Scientist: A phenylalanine on one of the target's helices sits right under the nanobody's CDR2. The target is a bacterial MmcQ/YjbR family DNA-binding protein: MNLAQLRNYFTTKAGSFEDFPFDETTMVIKIQNKMFALIALEKDPLEISLKCDPYLAESFRTQYKAVSAGYHLNKRHWNSIVLDGSIPNKVVLEMIDHSYQLVFDKLTKKNKAEIEKLIEE

The starting nanobody, numbered sequentially rather than by an antibody scheme, is: QVQLVESGGGLVQAGGSLRLSCAASGSVSSIMIGGWYRQAPGKQRELVAAIFLSGFILYADSVKGRFTLSRDNAKNTVYLQMNSLKPEDTAVYYCNVYYKGDYWGQGTQVTVSS

Backbone model:
Amino acid sequence: MNLAQLRNYFTTKAGSFEDFPFDETTMVIKIQNKMFALIALEKDPLEISLKCDPYLAESFRTQYKAVSAGYHLNKRHWNSIVLDGSIPNKVVLEMIDHSYQLVFDKLTKKNKAEIEKLIEE
Amino acid sequence: QVQLVESGGGLVQAGGSLRLSCAASGSVSSIMIGGWYRQAPGKQRELVAAIFLSGFILYADSVKGRFTLSRDNAKNTVYLQMNSLKPEDTAVYYCNVYYKGDYWGQGTQVTVSS
């Protein structure tokens, strides 16, 4: 999976946008000022960091060599995934959807409503 | 609020089968993630299997090929079919559902005798 495919998939996540809050080589995908994906643009293969339920995060790490803990993020709640082709694209998309949903569900009622309006339009 | 009703645990001989059921009720329209965790005496709680809304299923390596997770979205129910049971499968099994937050069942004992 390449950067163009990732960016295209992120456009399907209502309210998502790109930002560079840390540096020029870490692309962060946000909703309502909350991050749900980080992409290390200088890495080849690309590396994406995603939020994950702690128990599921451990299971993903056990089953996929390319999955490791997201060190400098909220320690137990983030995975880093090397996009080297060893993980099926379907599974990567599931991980993205999971991260989006976890972050979305923690938004305020007002902020959720703003995003839901975008879906209706 | 979501309430979970677990059933299907018990005592079984090694090589036998059990089917666990977890029905979610209350203020819930559709489970985003449903699954089962287990905790044996003196051990940490571990994932057994989780099913996502898309139908993707993540199994623990120790149960692959023996356990099958499924869901009935109309009933907001998650099922765990446990075949070829081993004494090492003895644990309290907890249903977990994610629907705008995590919900946990009270646990059901599964005991596999040798």

Colleague: That is target Phe60, covered by binder Phe52, Phe56 and Leu58. Every structure and outcome here is a computational prediction, not an assay result. Each design is compared with the template, the best so far.

Scientist: Which direction does binding move with p.Lys100Tyr?

Colleague: Nowhere; the prediction stays flat. In CDR3, binder Lys100 only grazes target Asp105. Tyrosine rests against target Gln101, while binder Leu58 loses contact with target Ser59. The template keeps lysine.

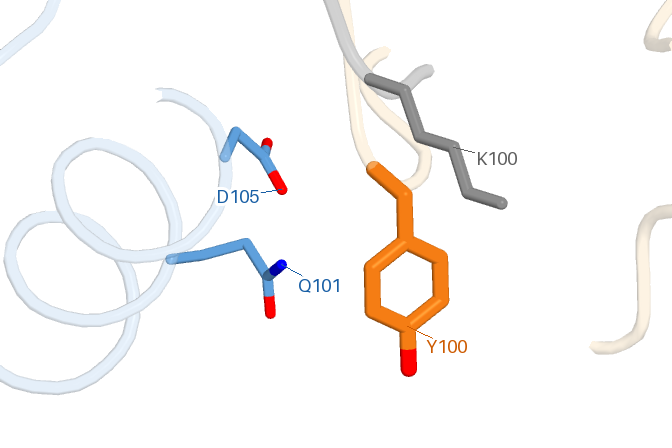
Binder p.Lys100Tyr near target Gln101 and Asp105, with the old side chain gray, the new one orange and target residues blue. Here and below, any dashes link polar atoms that lie close in one sampled model; the description keeps to bonds found in a majority of the models.

Scientist: Judge p.Phe52Trp + p.Phe56Arg + p.Tyr98Trp: does binding drop?

Colleague: Yes, predicted binding drops sharply. The binder's CDR2 phenylalanines cover target Phe60, and its CDR3 Tyr98 hydrogen-bonds to target Asp105. The variant has no reliable placement. Extra bulk or a charge on a hydrophobic patch could be responsible, but the substitutions can't be separated.

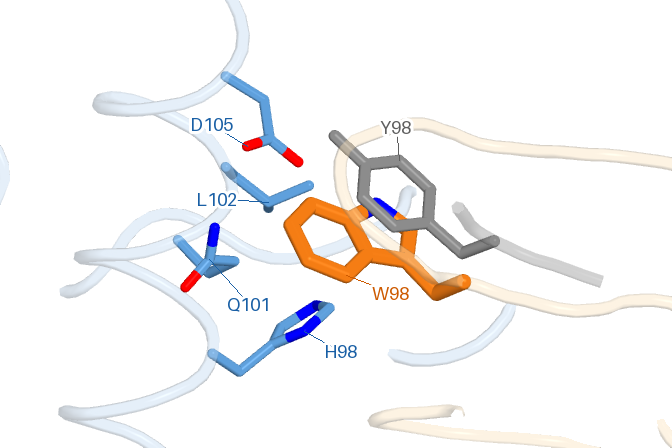
Binder p.Tyr98Trp beside target His98, Gln101, Leu102 and Asp105.

Scientist: Good or bad for binding: p.Leu58Asp?

Colleague: Very bad, as modelled. Binder Leu58 lies against target Ser59, Phe60 and Gln63, and with aspartate no convincing complex emerges. Burying a carboxylate against an aromatic ring probably costs too much lost hydration.

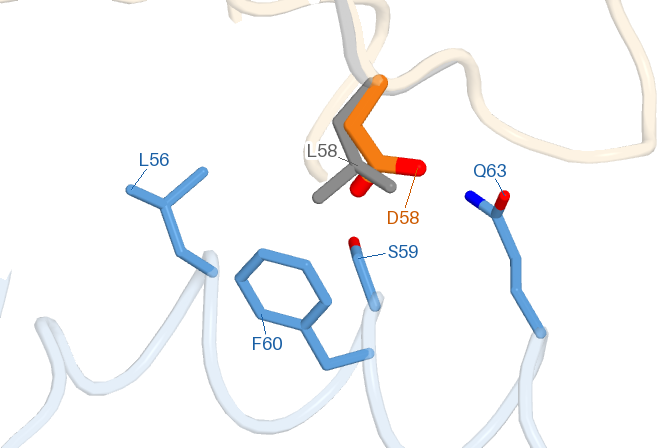
Binder p.Leu58Asp, overlaid on the earlier pose, with target Leu56, Ser59, Phe60 and Gln63.

Scientist: Where does p.Ala50Gly take binding?

Colleague: Far downward, in the prediction. Binder Ala50, in CDR2, merely brushes target Leu56, yet glycine leaves the docking uncertain. So faint a contact hardly explains that; perhaps the added flexibility unsettles CDR2.

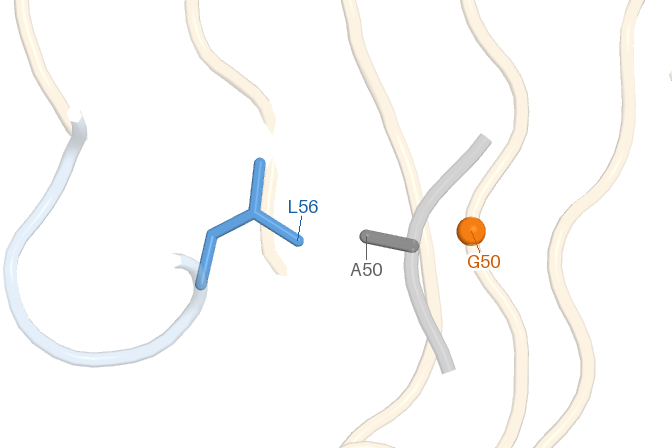
Binder p.Ala50Gly beside target Leu56.

Scientist: Does binding fall with p.Met32Ala?

Colleague: No, it is predicted to climb, and this becomes the template. Binder Met32, in CDR1, leans on target Gln101, whereas alanine makes no lasting contact. Binder Tyr98 trades its hydrogen bond to target Asp105 for packing on target His98. Removing a long, flexible side chain may let the neighboring loop settle differently.

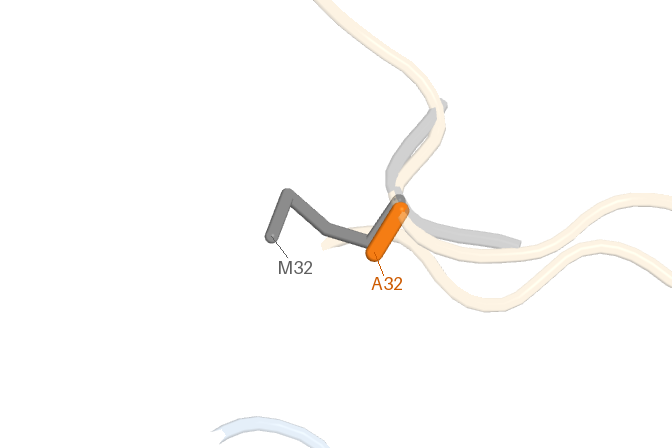
Binder p.Met32Ala, with the old binder overlaid on the new pose and no target residue close enough to draw.

Scientist: Is p.Gly101Arg good or bad?

Colleague: Neither, by the prediction. At this CDR3 position, arginine skims target Gln101 and Asp105 just as glycine does, forming no salt bridge. Binder Lys100 gains a backbone hydrogen bond to target Gln101, to no evident benefit. Glycine stays.

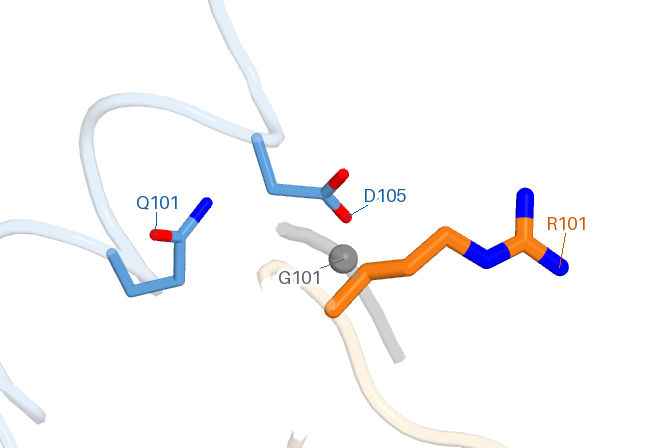
Binder p.Gly101Arg near target Gln101 and Asp105.

Scientist: Which way does binding go with p.Phe56Tyr?

Colleague: Steeply downward, as computed. Binder Phe56 nestles among target Phe60, Tyr64 and Val91. Tyrosine keeps the Val91 contact and hydrogen-bonds to Tyr64, but leaves Phe60, and binder Leu53 loses its backbone hydrogen bond to target Glu94. Accommodating the hydroxyl seems to pull the ring out of position.

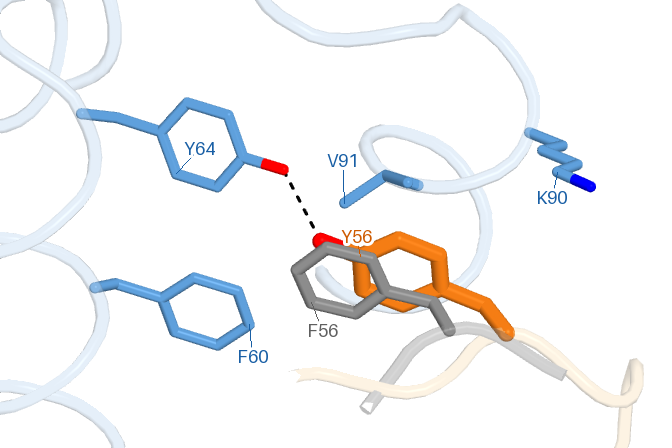
Binder p.Phe56Tyr among target Phe60, Tyr64, Lys90 and Val91.

Scientist: Judge p.Ser54Arg + p.Phe56Gly + p.Tyr59Asn: does binding drop?

Colleague: Yes, heavily, in the prediction. Like binder Ser54, Arg54 bonds to target Glu94, and it adds a hydrogen bond to target Tyr9 and a salt bridge to target Asp97. But binder Gly56 gives up the ring's packing, offering only a backbone bond to Glu94, and binder Asn59 loses Tyr59's backbone bond to target Gln63. I suspect the missing ring, though nothing here isolates it.

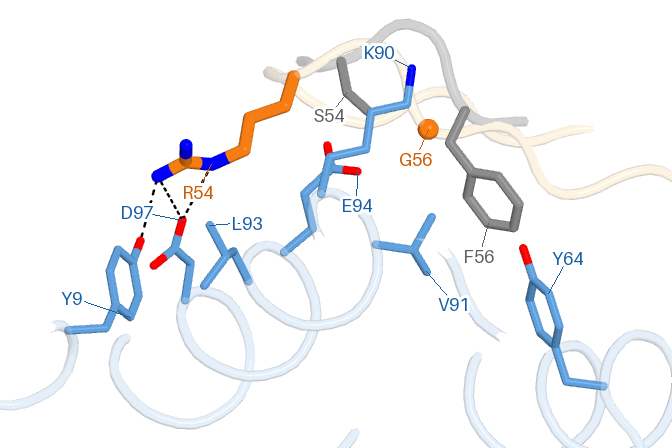
Binder p.Ser54Arg + p.Phe56Gly with target Tyr9, Tyr64, Lys90, Val91, Leu93, Glu94 and Asp97.

Scientist: Good or bad: p.Ile33Gly?

Colleague: Very bad for predicted binding. Binder Ile33, in CDR1, sits against target His98; glycine has no stable contact. The binder shifts, separating its framework Tyr37 and Leu47 from target Asp53 and Leu56, respectively. A branched side chain may be needed to brace this loop.

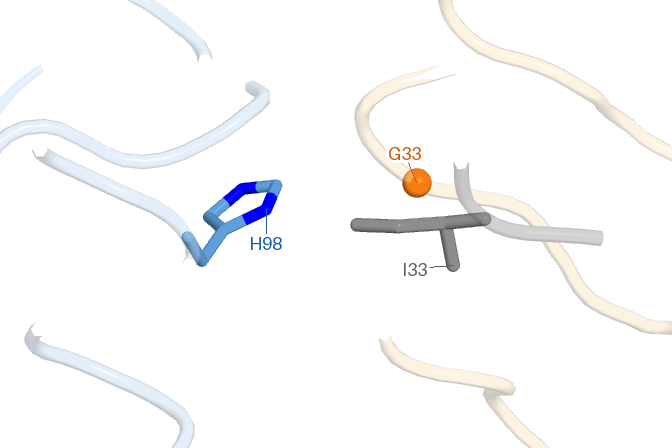
Binder p.Ile33Gly near target His98, with the old binder overlaid on the new pose.

Scientist: What direction does binding take with p.Phe56Leu?

Colleague: Downward, the prediction says, though less than with tyrosine. Leucine still touches target Phe60 and Val91 but swaps target Tyr64 for Glu94, and binder Leu53 and Ser54 lose their backbone bonds to Glu94. Hydrophobicity alone seems insufficient; the flat ring probably helps position the loop.

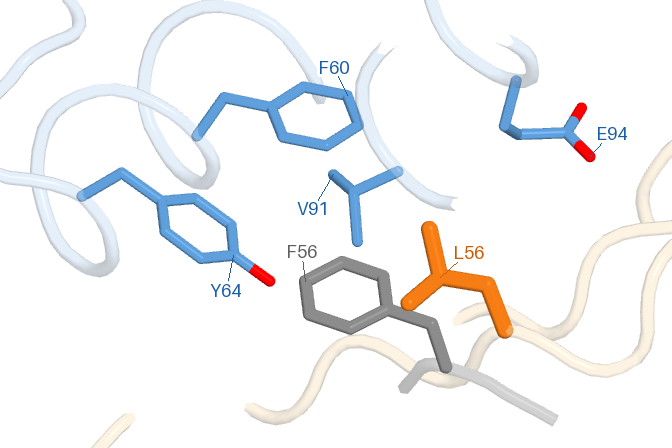
Binder p.Phe56Leu among target Phe60, Tyr64, Val91 and Glu94.

Scientist: Does binding drop with p.Ser54Asn + p.Lys100Phe + p.Gly101Asn?

Colleague: Yes, the computed drop is large. In the template, binder Ser54 touches target Lys90 and hydrogen-bonds to target Glu94, while binder Lys100 and Gly101 barely reach the target. The variant finds no dependable pose, so neither the CDR2 nor the CDR3 changes can be singled out.

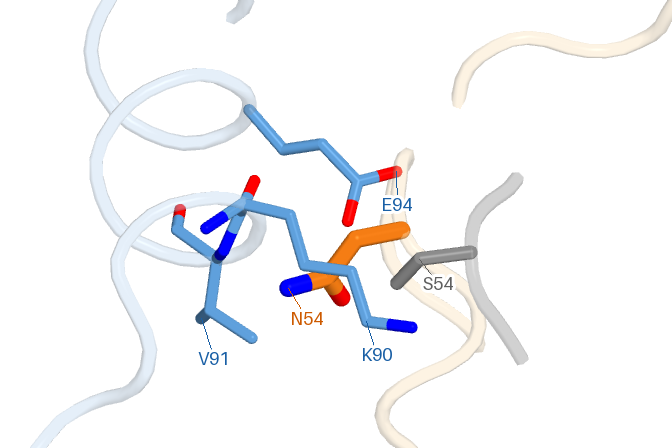
Binder p.Ser54Asn, overlaid on the earlier pose, with target Lys90, Val91 and Glu94.

Scientist: And p.Gly101Gln, good or bad?

Colleague: Very bad, as predicted. Glutamine only grazes target Asp105, much as glycine does. Farther off, hydrogen bonds vanish between binder Tyr37 and target Asp53, and between binder Lys64 and target Gln63. Since arginine is tolerated here, size alone isn't the reason, and the local contacts don't supply one.

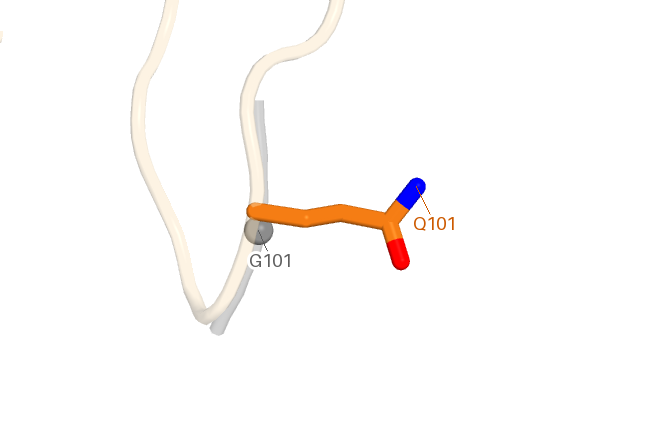
Binder p.Gly101Gln, with the old binder overlaid on the new pose and no target residue near enough to show.

Scientist: Which way does binding move with p.Tyr98Leu + p.Lys100Arg + p.Asp102Ser?

Colleague: Nowhere much, in the prediction. Binder Leu98 lies on target Asp53 and Leu56, where tyrosine meets target His98. Binder Arg100 rests on target Gln101, and binder Ser102, shedding aspartate's charge, hydrogen-bonds to target Asp53. But binder Ile33, Tyr37 and Leu47 lose contacts, so gains and losses may cancel. The template stands.

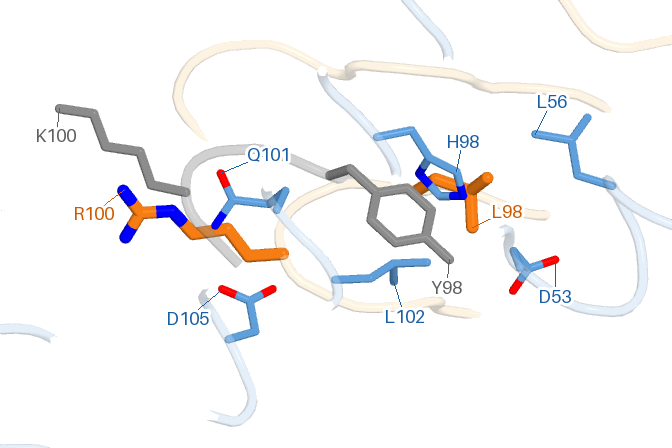
Binder p.Tyr98Leu + p.Lys100Arg with target Asp53, Leu56, His98, Gln101, Leu102 and Asp105.

Scientist: Judge p.Lys100Arg alone: does binding drop?

Colleague: No, modelled binding climbs, and arginine joins alanine 32 in the template. Both lysine and arginine only brush target Gln101 and Asp105, so the contacts don't explain the gain. Arginine's longer reach toward nearby acidic target residues is one possibility.

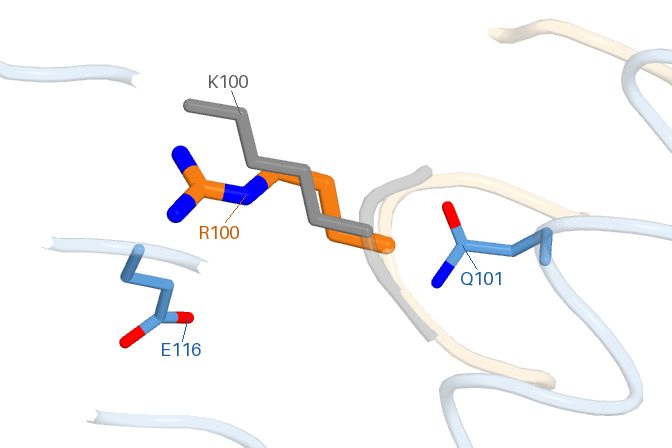
Binder p.Lys100Arg near target Gln101 and Glu116.

Scientist: Good or bad for binding: p.Ser30Asn + p.Ser54Arg + p.Tyr98Lys?

Colleague: Good, by the prediction, and all three carry forward. Binder Arg54 keeps serine's backbone bond to target Glu94, hydrogen-bonds to target Tyr9 and forms a salt bridge with target Asp97. The backbones of binder Gly55 and Phe56 now engage Glu94 too. Binder Lys98 replaces tyrosine's hydrogen bond to target Asp53 with a salt bridge, still touching target His98. Binder position 30, in CDR1, has no consistent contact either way. Pairing positive charges with the target's aspartates plausibly helps, though no substitution earns individual credit.

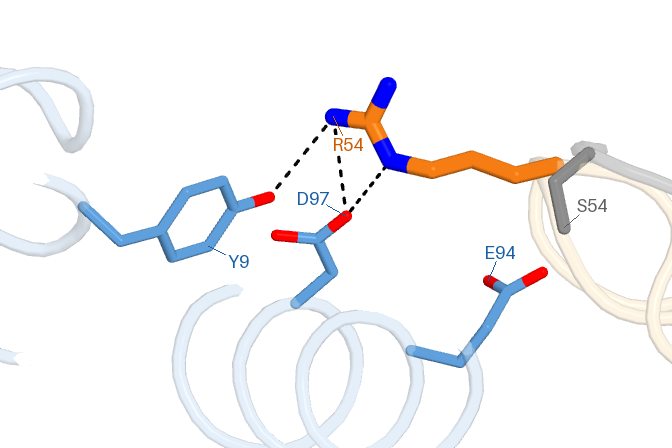
Binder p.Ser54Arg with target Tyr9, Glu94 and Asp97, the old binder overlaid on the new pose.

Scientist: Where does binding go with p.Leu58Ile?

Colleague: It stays level, as computed. Isoleucine keeps leucine's contacts with target Ser59 and Phe60 and adds target Gln63. Set against the aspartate result, this suggests that nonpolar character matters more than the exact branching. Leucine remains.

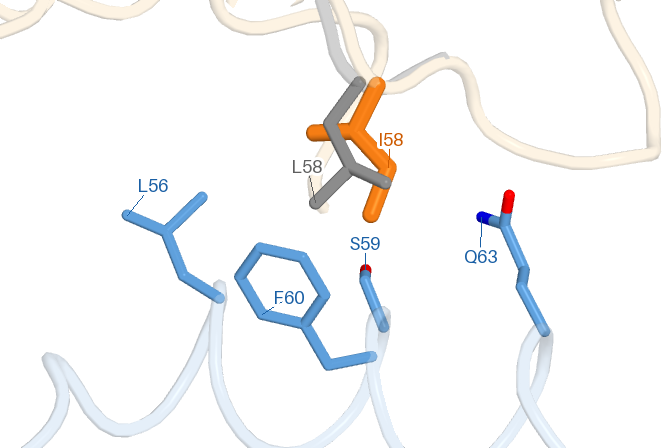
Binder p.Leu58Ile beside target Leu56, Ser59, Phe60 and Gln63.

Scientist: Does binding fall with p.Arg54Lys?

Colleague: No, it is expected to hold steady. Lysine reproduces arginine's contacts with target Tyr9 and Glu94 and its salt bridge to target Asp97. Either long, positive side chain appears to serve, and the template keeps arginine.

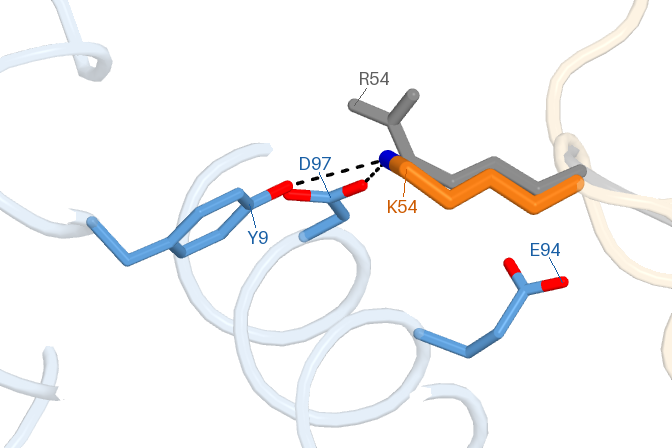
Binder p.Arg54Lys with target Tyr9, Glu94 and Asp97.

Scientist: Is p.Ile33Val good or bad?

Colleague: Neither, in the prediction, so isoleucine stays. The shorter valine just brushes target Leu56 and His98, while binder Phe52 gains contact with His98. Unlike glycine, valine is branched, which may be enough to support the loop.

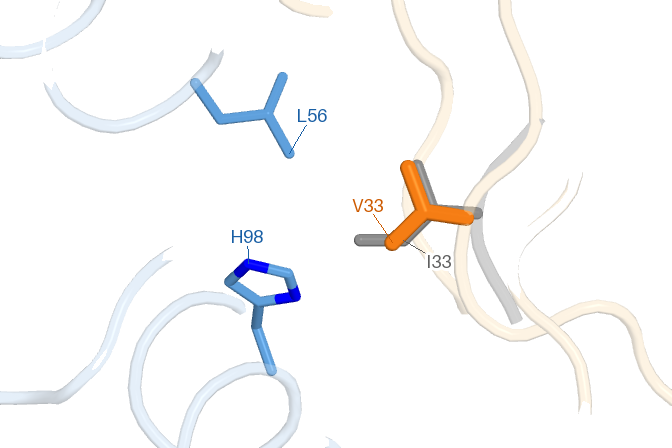
Binder p.Ile33Val near target Leu56 and His98.

Scientist: Which design is best overall?

Colleague: The one carrying p.Ser30Asn + p.Met32Ala + p.Ser54Arg + p.Tyr98Lys + p.Lys100Arg: QVQLVESGGGLVQAGGSLRLSCAASGSVSNIAIGGWYRQAPGKQRELVAAIFLRGFILYADSVKGRFTLSRDNAKNTVYLQMNSLKPEDTAVYYCNVKYRGDYWGQGTQVTVSS

Its predicted binding is far better than the starting design's, and the interface is modelled with confidence. In this complex, binder Arg100 forms a salt bridge with target Glu116.

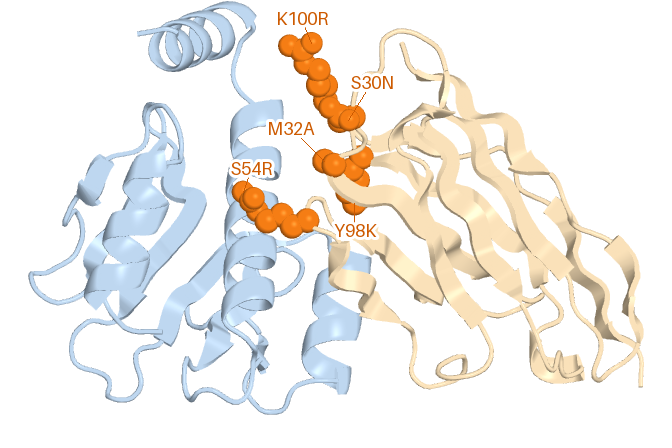
The whole final complex, with the target pale blue, the binder pale orange and side chains that differ from the start as orange spheres.

Scientist: So what does this target want from a binder?

Colleague: The predictions favor a nonpolar CDR2 face over target Leu56, Phe60 and Val91: phenylalanine at binder 56, leucine or isoleucine at 58, and Phe52 and Ala50 retained. The CDR2 backbone bonds to target Glu94, while framework Tyr37, Arg45 and Trp104 cover target Tyr55.

Around that core, they favor positive charges facing acidic target residues: arginine or lysine at binder 54 for Asp97, lysine at 98 for Asp53, and arginine at 100 for Glu116. In CDR1, they prefer alanine to methionine at 32, and accept isoleucine or valine at 33.

They argue against glycine at binder 33 or 50, aspartate at 58, glutamine at 101, and replacing Phe56, even with a close relative.